# Recognition of a helical surface on CbiX by a nanobody

The surface covered by this nanobody lay mainly on the helices of CbiX, a cobalamin biosynthesis protein from Nitrospirales. It comprised a small hydrophobic patch, a border of charged and mostly acidic side chains, and a stretch of exposed loop backbone.

Target sequence: MKALVMIAHGSRREEANAEFIALVGQVKTAVGSKCDFVEHCFLEIASPSLAEAIEHMIENGATYISIFPYFLNSGNHVLRDLPEIADRLTRQYPDCTITLLPYFGTFKGIAELISRHIPGNT

Starting nanobody (VHH): EVQLQASGGGLVQPGGSLRLSCAASGIISDIDFMSWYRQAPGKQREVVATISKRGRTTYQDSVEGRFTISRDMAKNTVYLQMNSLKPEDTAVYFCNALVISGRAKDYWGQGTQVTVSS

Structure prediction before any mutation:
Amino acid sequence: MKALVMIAHGSRREEANAEFIALVGQVKTAVGSKCDFVEHCFLEIASPSLAEAIEHMIENGATYISIFPYFLNSGNHVLRDLPEIADRLTRQYPDCTITLLPYFGTFKGIAELISRHIPGNT
Amino acid sequence: EVQLQASGGGLVQPGGSLRLSCAASGIISDIDFMSWYRQAPGKQREVVATISKRGRTTYQDSVEGRFTISRDMAKNTVYLQMNSLKPEDTAVYFCNALVISGRAKDYWGQGTQVTVSS
Repeated sequence: MKALVMIAHGSRREEANAEFIALVGQVKTAVGSKCDFVEHCFLEIASPSLAEAIEHMIENGATYISIFPYFLNSGNHVLRDLPEIADRLTRQYPDCTITLLPYFGTFKGIAELISRHIPGNT
Repeated sequence: EVQLQASGGGLVQPGGSLRLSCAASGIISDIDFMSWYRQAPGKQREVVATISKRGRTTYQDSVEGRFTISRDMAKNTVYLQMNSLKPEDTAVYFCNALVISGRAKDYWGQGTQVTVSS
């Protein structure tokens, strides 16, 4: 079974975490049957952690898990920390395929999306 | 900050048993995995057994069925029960804690020698 886990940094501000969780719910609806599971997690500060989310999905039958980093820029978390964590989790779960997807900031169409929300001269 | 104290090694004959203990202290609520590693002379350190925060266990193929990892939540202690010991199990055994928060961080206990010899 195929799973998607979306990961954000995590915030002490609960409203920020709730905004991300709501987005994950919308993504779950949008992906439809492409994924059997769509879950959220946080890199730190808030629960669940990536390790907790992945073990939960494996316990429910996931054999393919894609990790989607909800980050706009390629800082240390994108370039170093998430690849290291994904590698360690792959070793912990050798019967599950765990793939780290490109981060959100690399998505084509972001410039057009931003442009559509800029007020015009009128 | 996690501190680990390992104990229970020794000399045993082939077919014998030993039980290793690893007591954890510090900020232990963040530990995602506890593992036992071993390093034989001239070899690289390798994972032997792992237990997750939720209690899922995994084993190296060569020890499965002979070794059992377990924990006592009240004592914050992880055990490795080693049965049917073979000379090839001779190594220094290390306890490890893996914390995954922000990044992956390993904490290591001191090694304890296990020697299986007739």

Residues are numbered sequentially along each chain, with no antibody scheme applied. Nothing was measured in a laboratory: all structures were predicted, and each effect was judged by the model's score for the interface.

At the start, binder F33 in CDR1 and I100 in CDR3 together covered the patch formed by target I85, L89 and Y93. CDR2 faced target E52, E55 and E59, while the rest of CDR3 reached target L43 and the stretch from R80 to R88. Each candidate was made from the best design so far, called the template, and compared with it. Mutations were carried forward only when a candidate became the new template.

## 1. T50V and D106P

Binder T50 in CDR2 only grazed target Q92, whereas D106 in CDR3 formed a salt bridge with target R88. Mutating both was predicted to be severely damaging.

The model could not place this candidate reliably. Proline removes the charge that paired with R88 and restricts the backbone, which makes it a plausible cause, although T50V may have contributed.

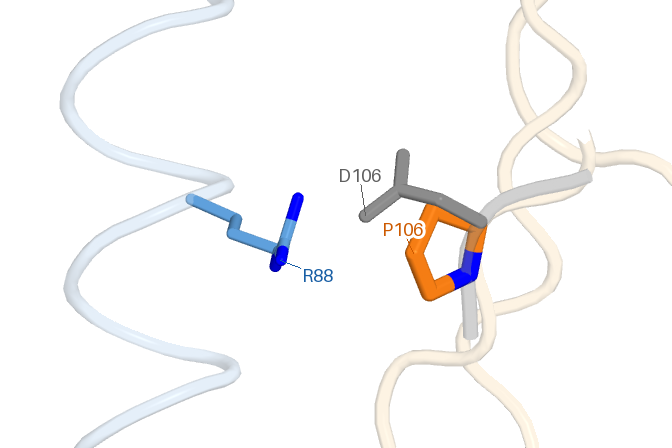
The D106P site is shown with target R88; in the close-ups, old side chains are gray, new ones orange and target residues blue. These views use one predicted model apiece and draw its polar contacts as dashes; only those that persist from model to model count as bonds in the text.

## 2. M34T and R103G

Binder M34 in CDR1 had no lasting contact with the target. R103 in CDR3 formed a salt bridge with target E84 and lay against D81 and the like-charged R80. The pair of mutations was predicted to be neutral, and the template stood.

G103 only brushed target L43, D81 and I85, while binder I100 gained contact with target A51, and binder A104 with target E84. Relief of repulsion and these new contacts may have offset the lost salt bridge.

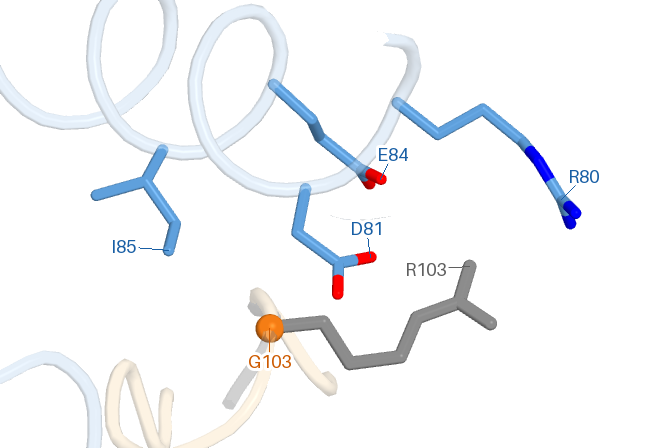
R103G is shown with target R80, D81, E84 and I85.

## 3. K53R and R103S

Binder K53 in CDR2 was salt-bridged to target E52, and R103 still sat among target R80, D81 and E84. This candidate was superior by the score and became the template.

R53 touched target E52 and E55 only lightly, and S103 rested against target D81, so the gain came despite the loss of salt bridges. Serine may have avoided repulsion from R80 while keeping a contact that glycine could scarcely make. Neither mutation was tested alone, so the credit belonged to the pair.

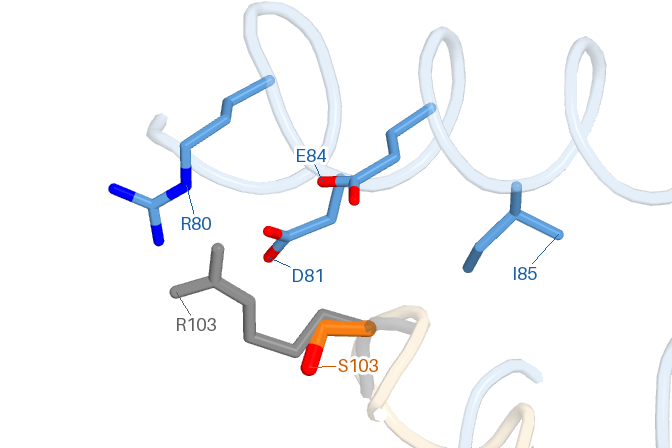
R103S is shown beside target R80, D81, E84 and I85.

## 4. G102Q

The backbone of binder G102 in CDR3 was hydrogen-bonded to the backbone of target L43 and to target H77. With glutamine here, the candidate was expected to be a weaker binder.

Q102 lay against target E44 and binder A104 gained contact with target R88, but the hydrogen bonds disappeared. Glycine probably allowed a close approach or backbone conformation that glutamine could not match.

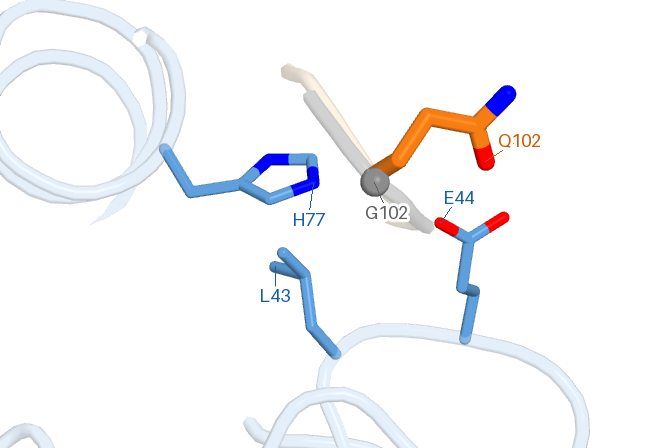
G102Q is shown with target L43, E44 and H77.

## 5. V99I

Although it belonged to CDR3, binder V99 made no persistent contact with the target. Isoleucine was predicted to be tolerated, with no gain, and valine was retained.

I99 also stayed clear of the target, so its extra carbon presumably had little to act on.

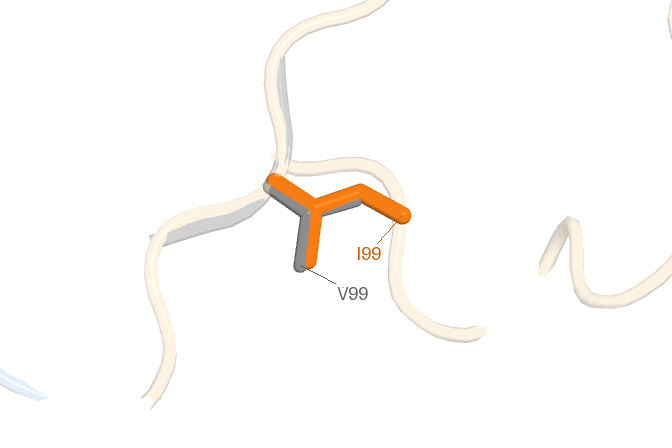
V99I is shown, with no target residue near enough to draw.

## 6. T58R

Binder T58 in CDR2 made only glancing contact with target Q92. The mutation was predicted to be advantageous, and R58 joined R53 and S103 in the template.

The arginine extended along target P94 and formed a salt bridge with D95. Its length and charge probably let it engage an acidic site beyond the reach of threonine.

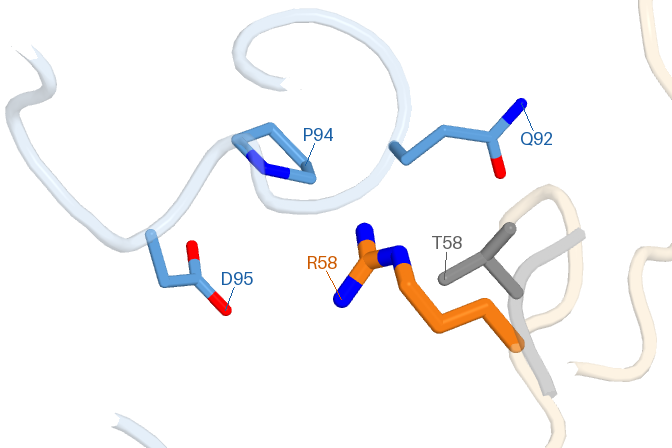
T58R is shown with target Q92, P94 and D95.

## 7. F33W

The ring of binder F33 in CDR1 sat against target L89, Q92 and Y93. Enlarging it gave a candidate that was inferior by the score.

W33 kept those neighbours, reached target A51 and hydrogen-bonded to Y93. The contacts did not explain the decline, though the larger ring may have fitted with some strain.

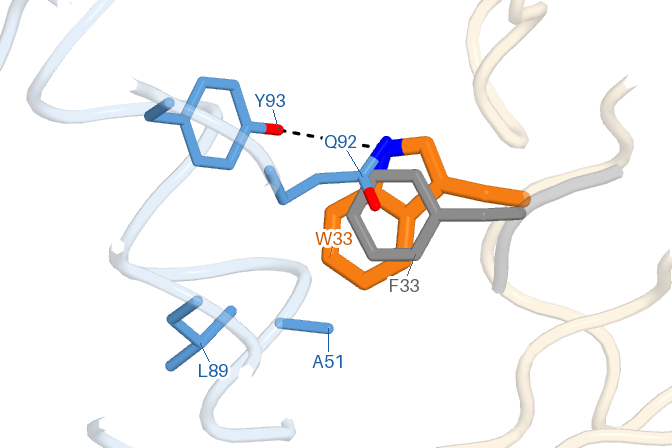
F33W is shown among target A51, L89, Q92 and Y93.

## 8. L98G

Binder L98 in CDR3 leaned against target R88. Removing its side chain was predicted to be strongly deleterious.

G98 scarcely reached R88, and contacts changed well beyond it. Binder S35 and T50 gained hydrogen bonds to target Q92, and binder V47 met target P94. Meanwhile, binder R54 lost target E55 and E59, and binder R58 left P94. This rearrangement suggested that leucine had helped set the orientation of the whole nanobody.

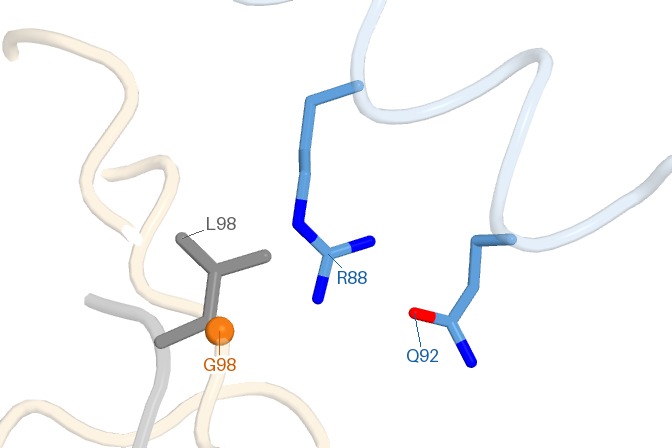
L98G is shown with target R88 and Q92.

## 9. A104D

In the template, binder A104 in CDR3 was tucked against target E84. The aspartate candidate was expected to be a far weaker binder.

No dependable binding geometry emerged. The likely difficulty was that a carboxylate had replaced a small nonpolar group beside E84, bringing charge repulsion and a cost for shedding water.

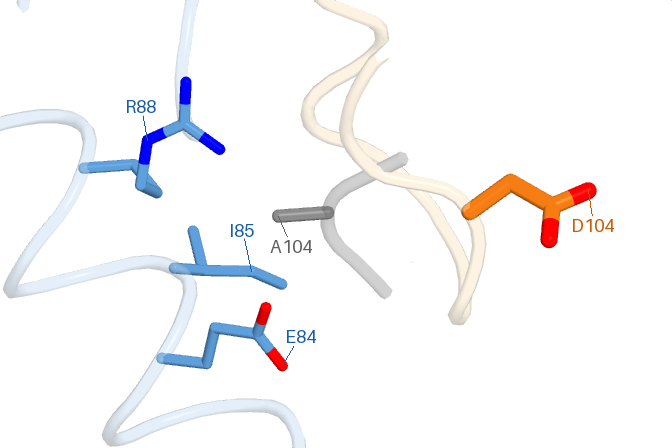
A104D is laid onto the template's pose, with target E84, I85 and R88.

## 10. R56H and R58K

In CDR2, binder R56 contacted target E55, while R58 lay along target P94 and paired with D95. Together the mutations were predicted to be neutral, and both arginines stayed in the template.

H56 contacted target Y93 instead, and K58 kept P94 without the salt bridge. Binder R54 added close contact with target E59, as did binder I100 with target A51, perhaps compensating for the losses.

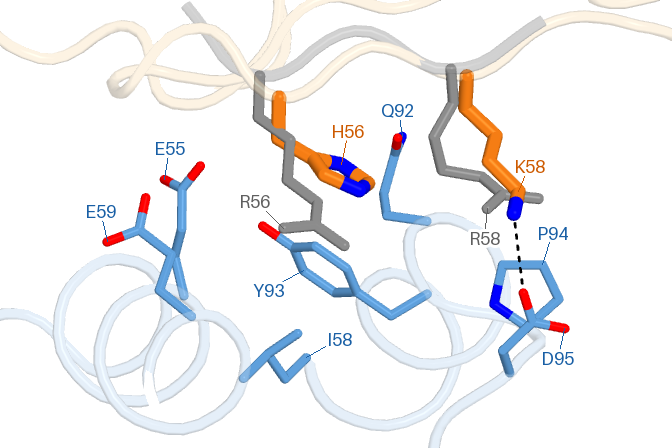
R56H and R58K are shown with target E55, I58, E59, Q92, Y93, P94 and D95.

## 11. R56Y and I100H

Binder R56 lay against target E55, and I100 in CDR3 covered target I85 and L89. By the score, this candidate was greatly inferior.

Its position on the target was too uncertain for contacts to be assigned. A polar histidine would plausibly suit the hydrophobic patch poorly, but its effect could not be separated from that of the bulky, uncharged tyrosine.

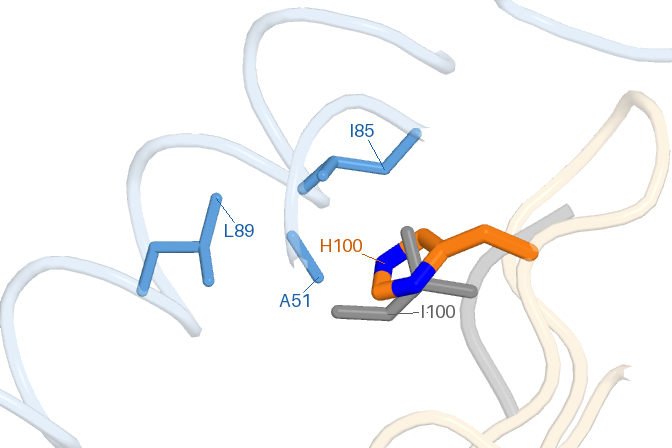
The I100H site is shown with target A51, I85 and L89.

## 12. R54Q and R56S

Binder R54 and R56 in CDR2 both touched target E55, and R54 also formed a salt bridge with target E59. Replacing the two was predicted to be damaging.

Q54 stayed against E55 but lost the bridge, and S56 hardly reached E55. Withdrawing positive charge from this acidic helix was a likely cause. Since R56H had been tolerated in another pairing, R54 may have mattered more, although no candidate isolated it.

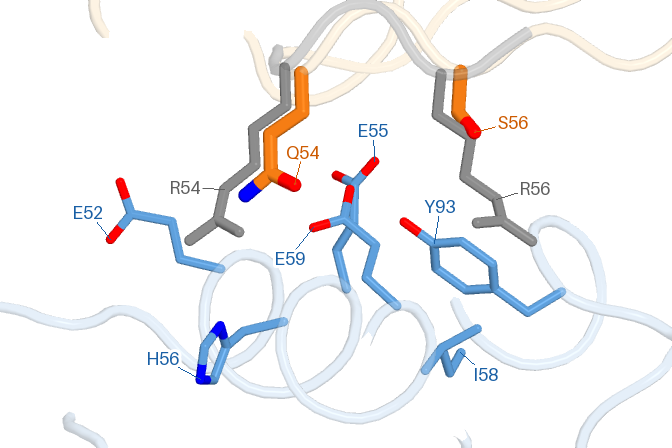
R54Q and R56S are shown with target E52, E55, H56, I58, E59 and Y93.

## 13. K105R

Binder K105 in CDR3 had no stable partner on the target. The score was essentially unchanged by the mutation, and lysine was kept.

R105 found no partner either, as might be expected of an exchange that preserved charge outside the contact surface.

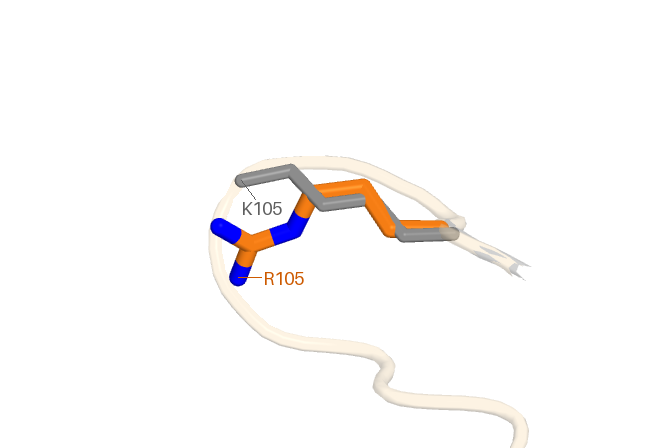
K105R is shown, with no target residue close enough to include.

## 14. S101F

Binder S101 in CDR3 skimmed the target loop at L43 and E44. Phenylalanine was predicted to be deleterious.

F101 pressed against target E44, while binder R56 lost its contact with target E55. A large nonpolar ring was probably a poor partner for the acidic side chain, and accommodating it may have shifted CDR2.

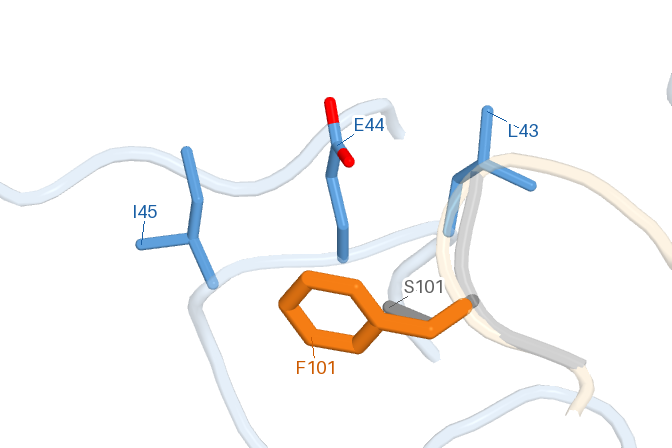
S101F is shown with target L43, E44 and I45.

## 15. I100L

Binder I100 occupied the hydrophobic patch at target I85 and L89. The leucine candidate was expected to be a stronger binder, and it became the template.

L100 retained both partners and also reached target R88. The two residues are isomers that differ in where they branch, so the gain probably came from a better match of shape.

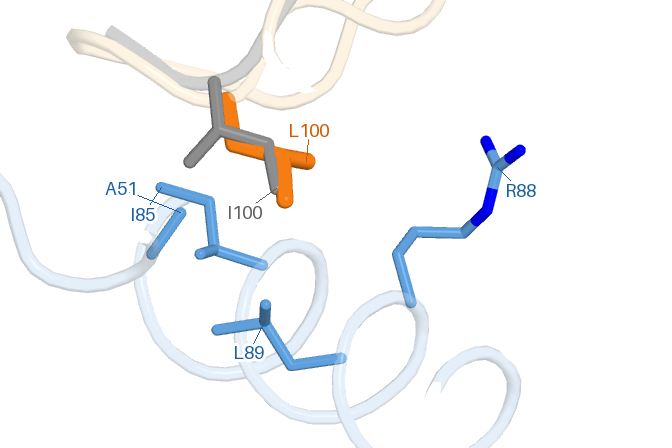
I100L is shown with target A51, I85, R88 and L89.

## 16. V99I

Binder V99, now next to L100, still had no consistent contact with the target. In this setting too, isoleucine was predicted to be neutral and was not adopted.

I99 remained out of contact, suggesting that its new neighbour had not turned it toward the target.

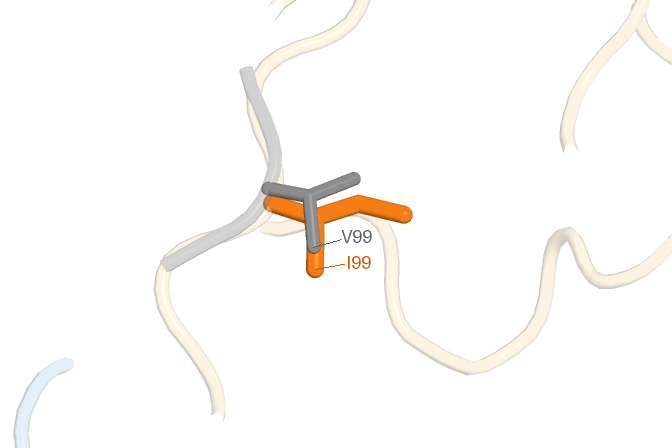
V99I is shown in the L100 template, with no target residue within drawing range.

## 17. K105R

Binder K105 likewise lacked a regular target contact in the new template. Arginine was predicted to be tolerated, without benefit, and the template was unchanged.

R105 did not engage the target. Binder R54 added close contact with target E59, its existing salt-bridge partner, apparently to little effect.

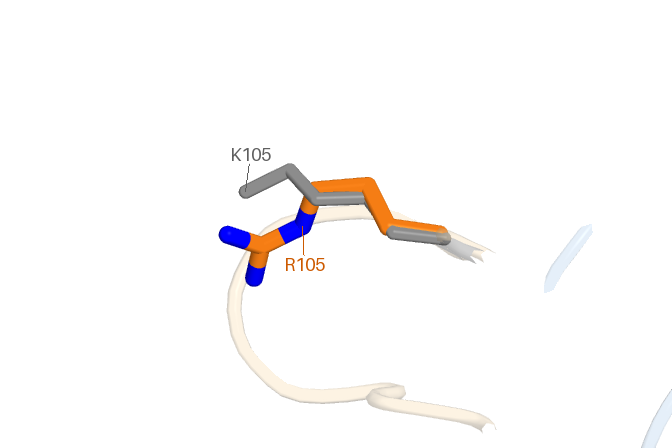
K105R is shown in the L100 template, with no target residue near enough to appear.

## The resulting design

The best design was candidate 15, which carried K53R, T58R, I100L and R103S. It was far superior to the starting nanobody by the score, and its interface was predicted with confidence.

Final sequence: EVQLQASGGGLVQPGGSLRLSCAASGIISDIDFMSWYRQAPGKQREVVATISRRGRTRYQDSVEGRFTISRDMAKNTVYLQMNSLKPEDTAVYFCNALVLSGSAKDYWGQGTQVTVSS

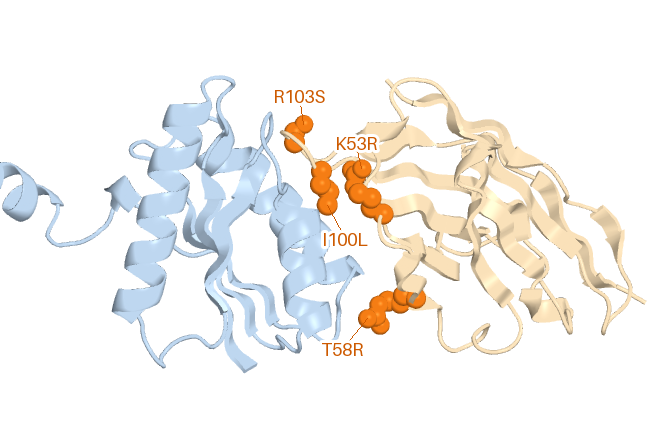
The whole final complex is shown with the target in pale blue, the binder in pale orange and the side chains that differ from the start as orange spheres.

## What this surface asks of a binder

At the hydrophobic centre, the predictions favored nonpolar side chains of the appropriate shape. Binder F33 covered target L89, Q92 and Y93, binder L100 covered target I85, R88 and L89, and binder L98 lay against R88. Phenylalanine was preferred to tryptophan at position 33, and leucine to isoleucine at 100.

Along the acidic border, they favored long basic side chains in CDR2. Binder R54 paired with target E59. Binder R58 lay on target P94 and, in the final model, hydrogen-bonded to the backbone of Q92, so its reach may have mattered more than its earlier bridge to D95. Binder R53 beside target E52 and the small S103 beside target D81 were favored as a pair. The hydrogen bond from binder S52 to target E55 and the contact of binder D32 with target A51 were present at the end but never tested.

Elsewhere in CDR3, the predictions favored glycine at 102 for backbone pairing with target L43, and small residues at 101 and 104. They also supported keeping D106 opposite target R88, though only through a double mutation. Conservative changes at 99 and 105 made no evident difference.

The changes to avoid, on these predictions, were extra bulk at binder positions 33, 101 or 102 and the joint loss of the arginines at 54 and 56. The largest predicted penalties came from removing the side chain at 98, placing an acid at 104, and combining T50V with D106P or R56Y with I100H.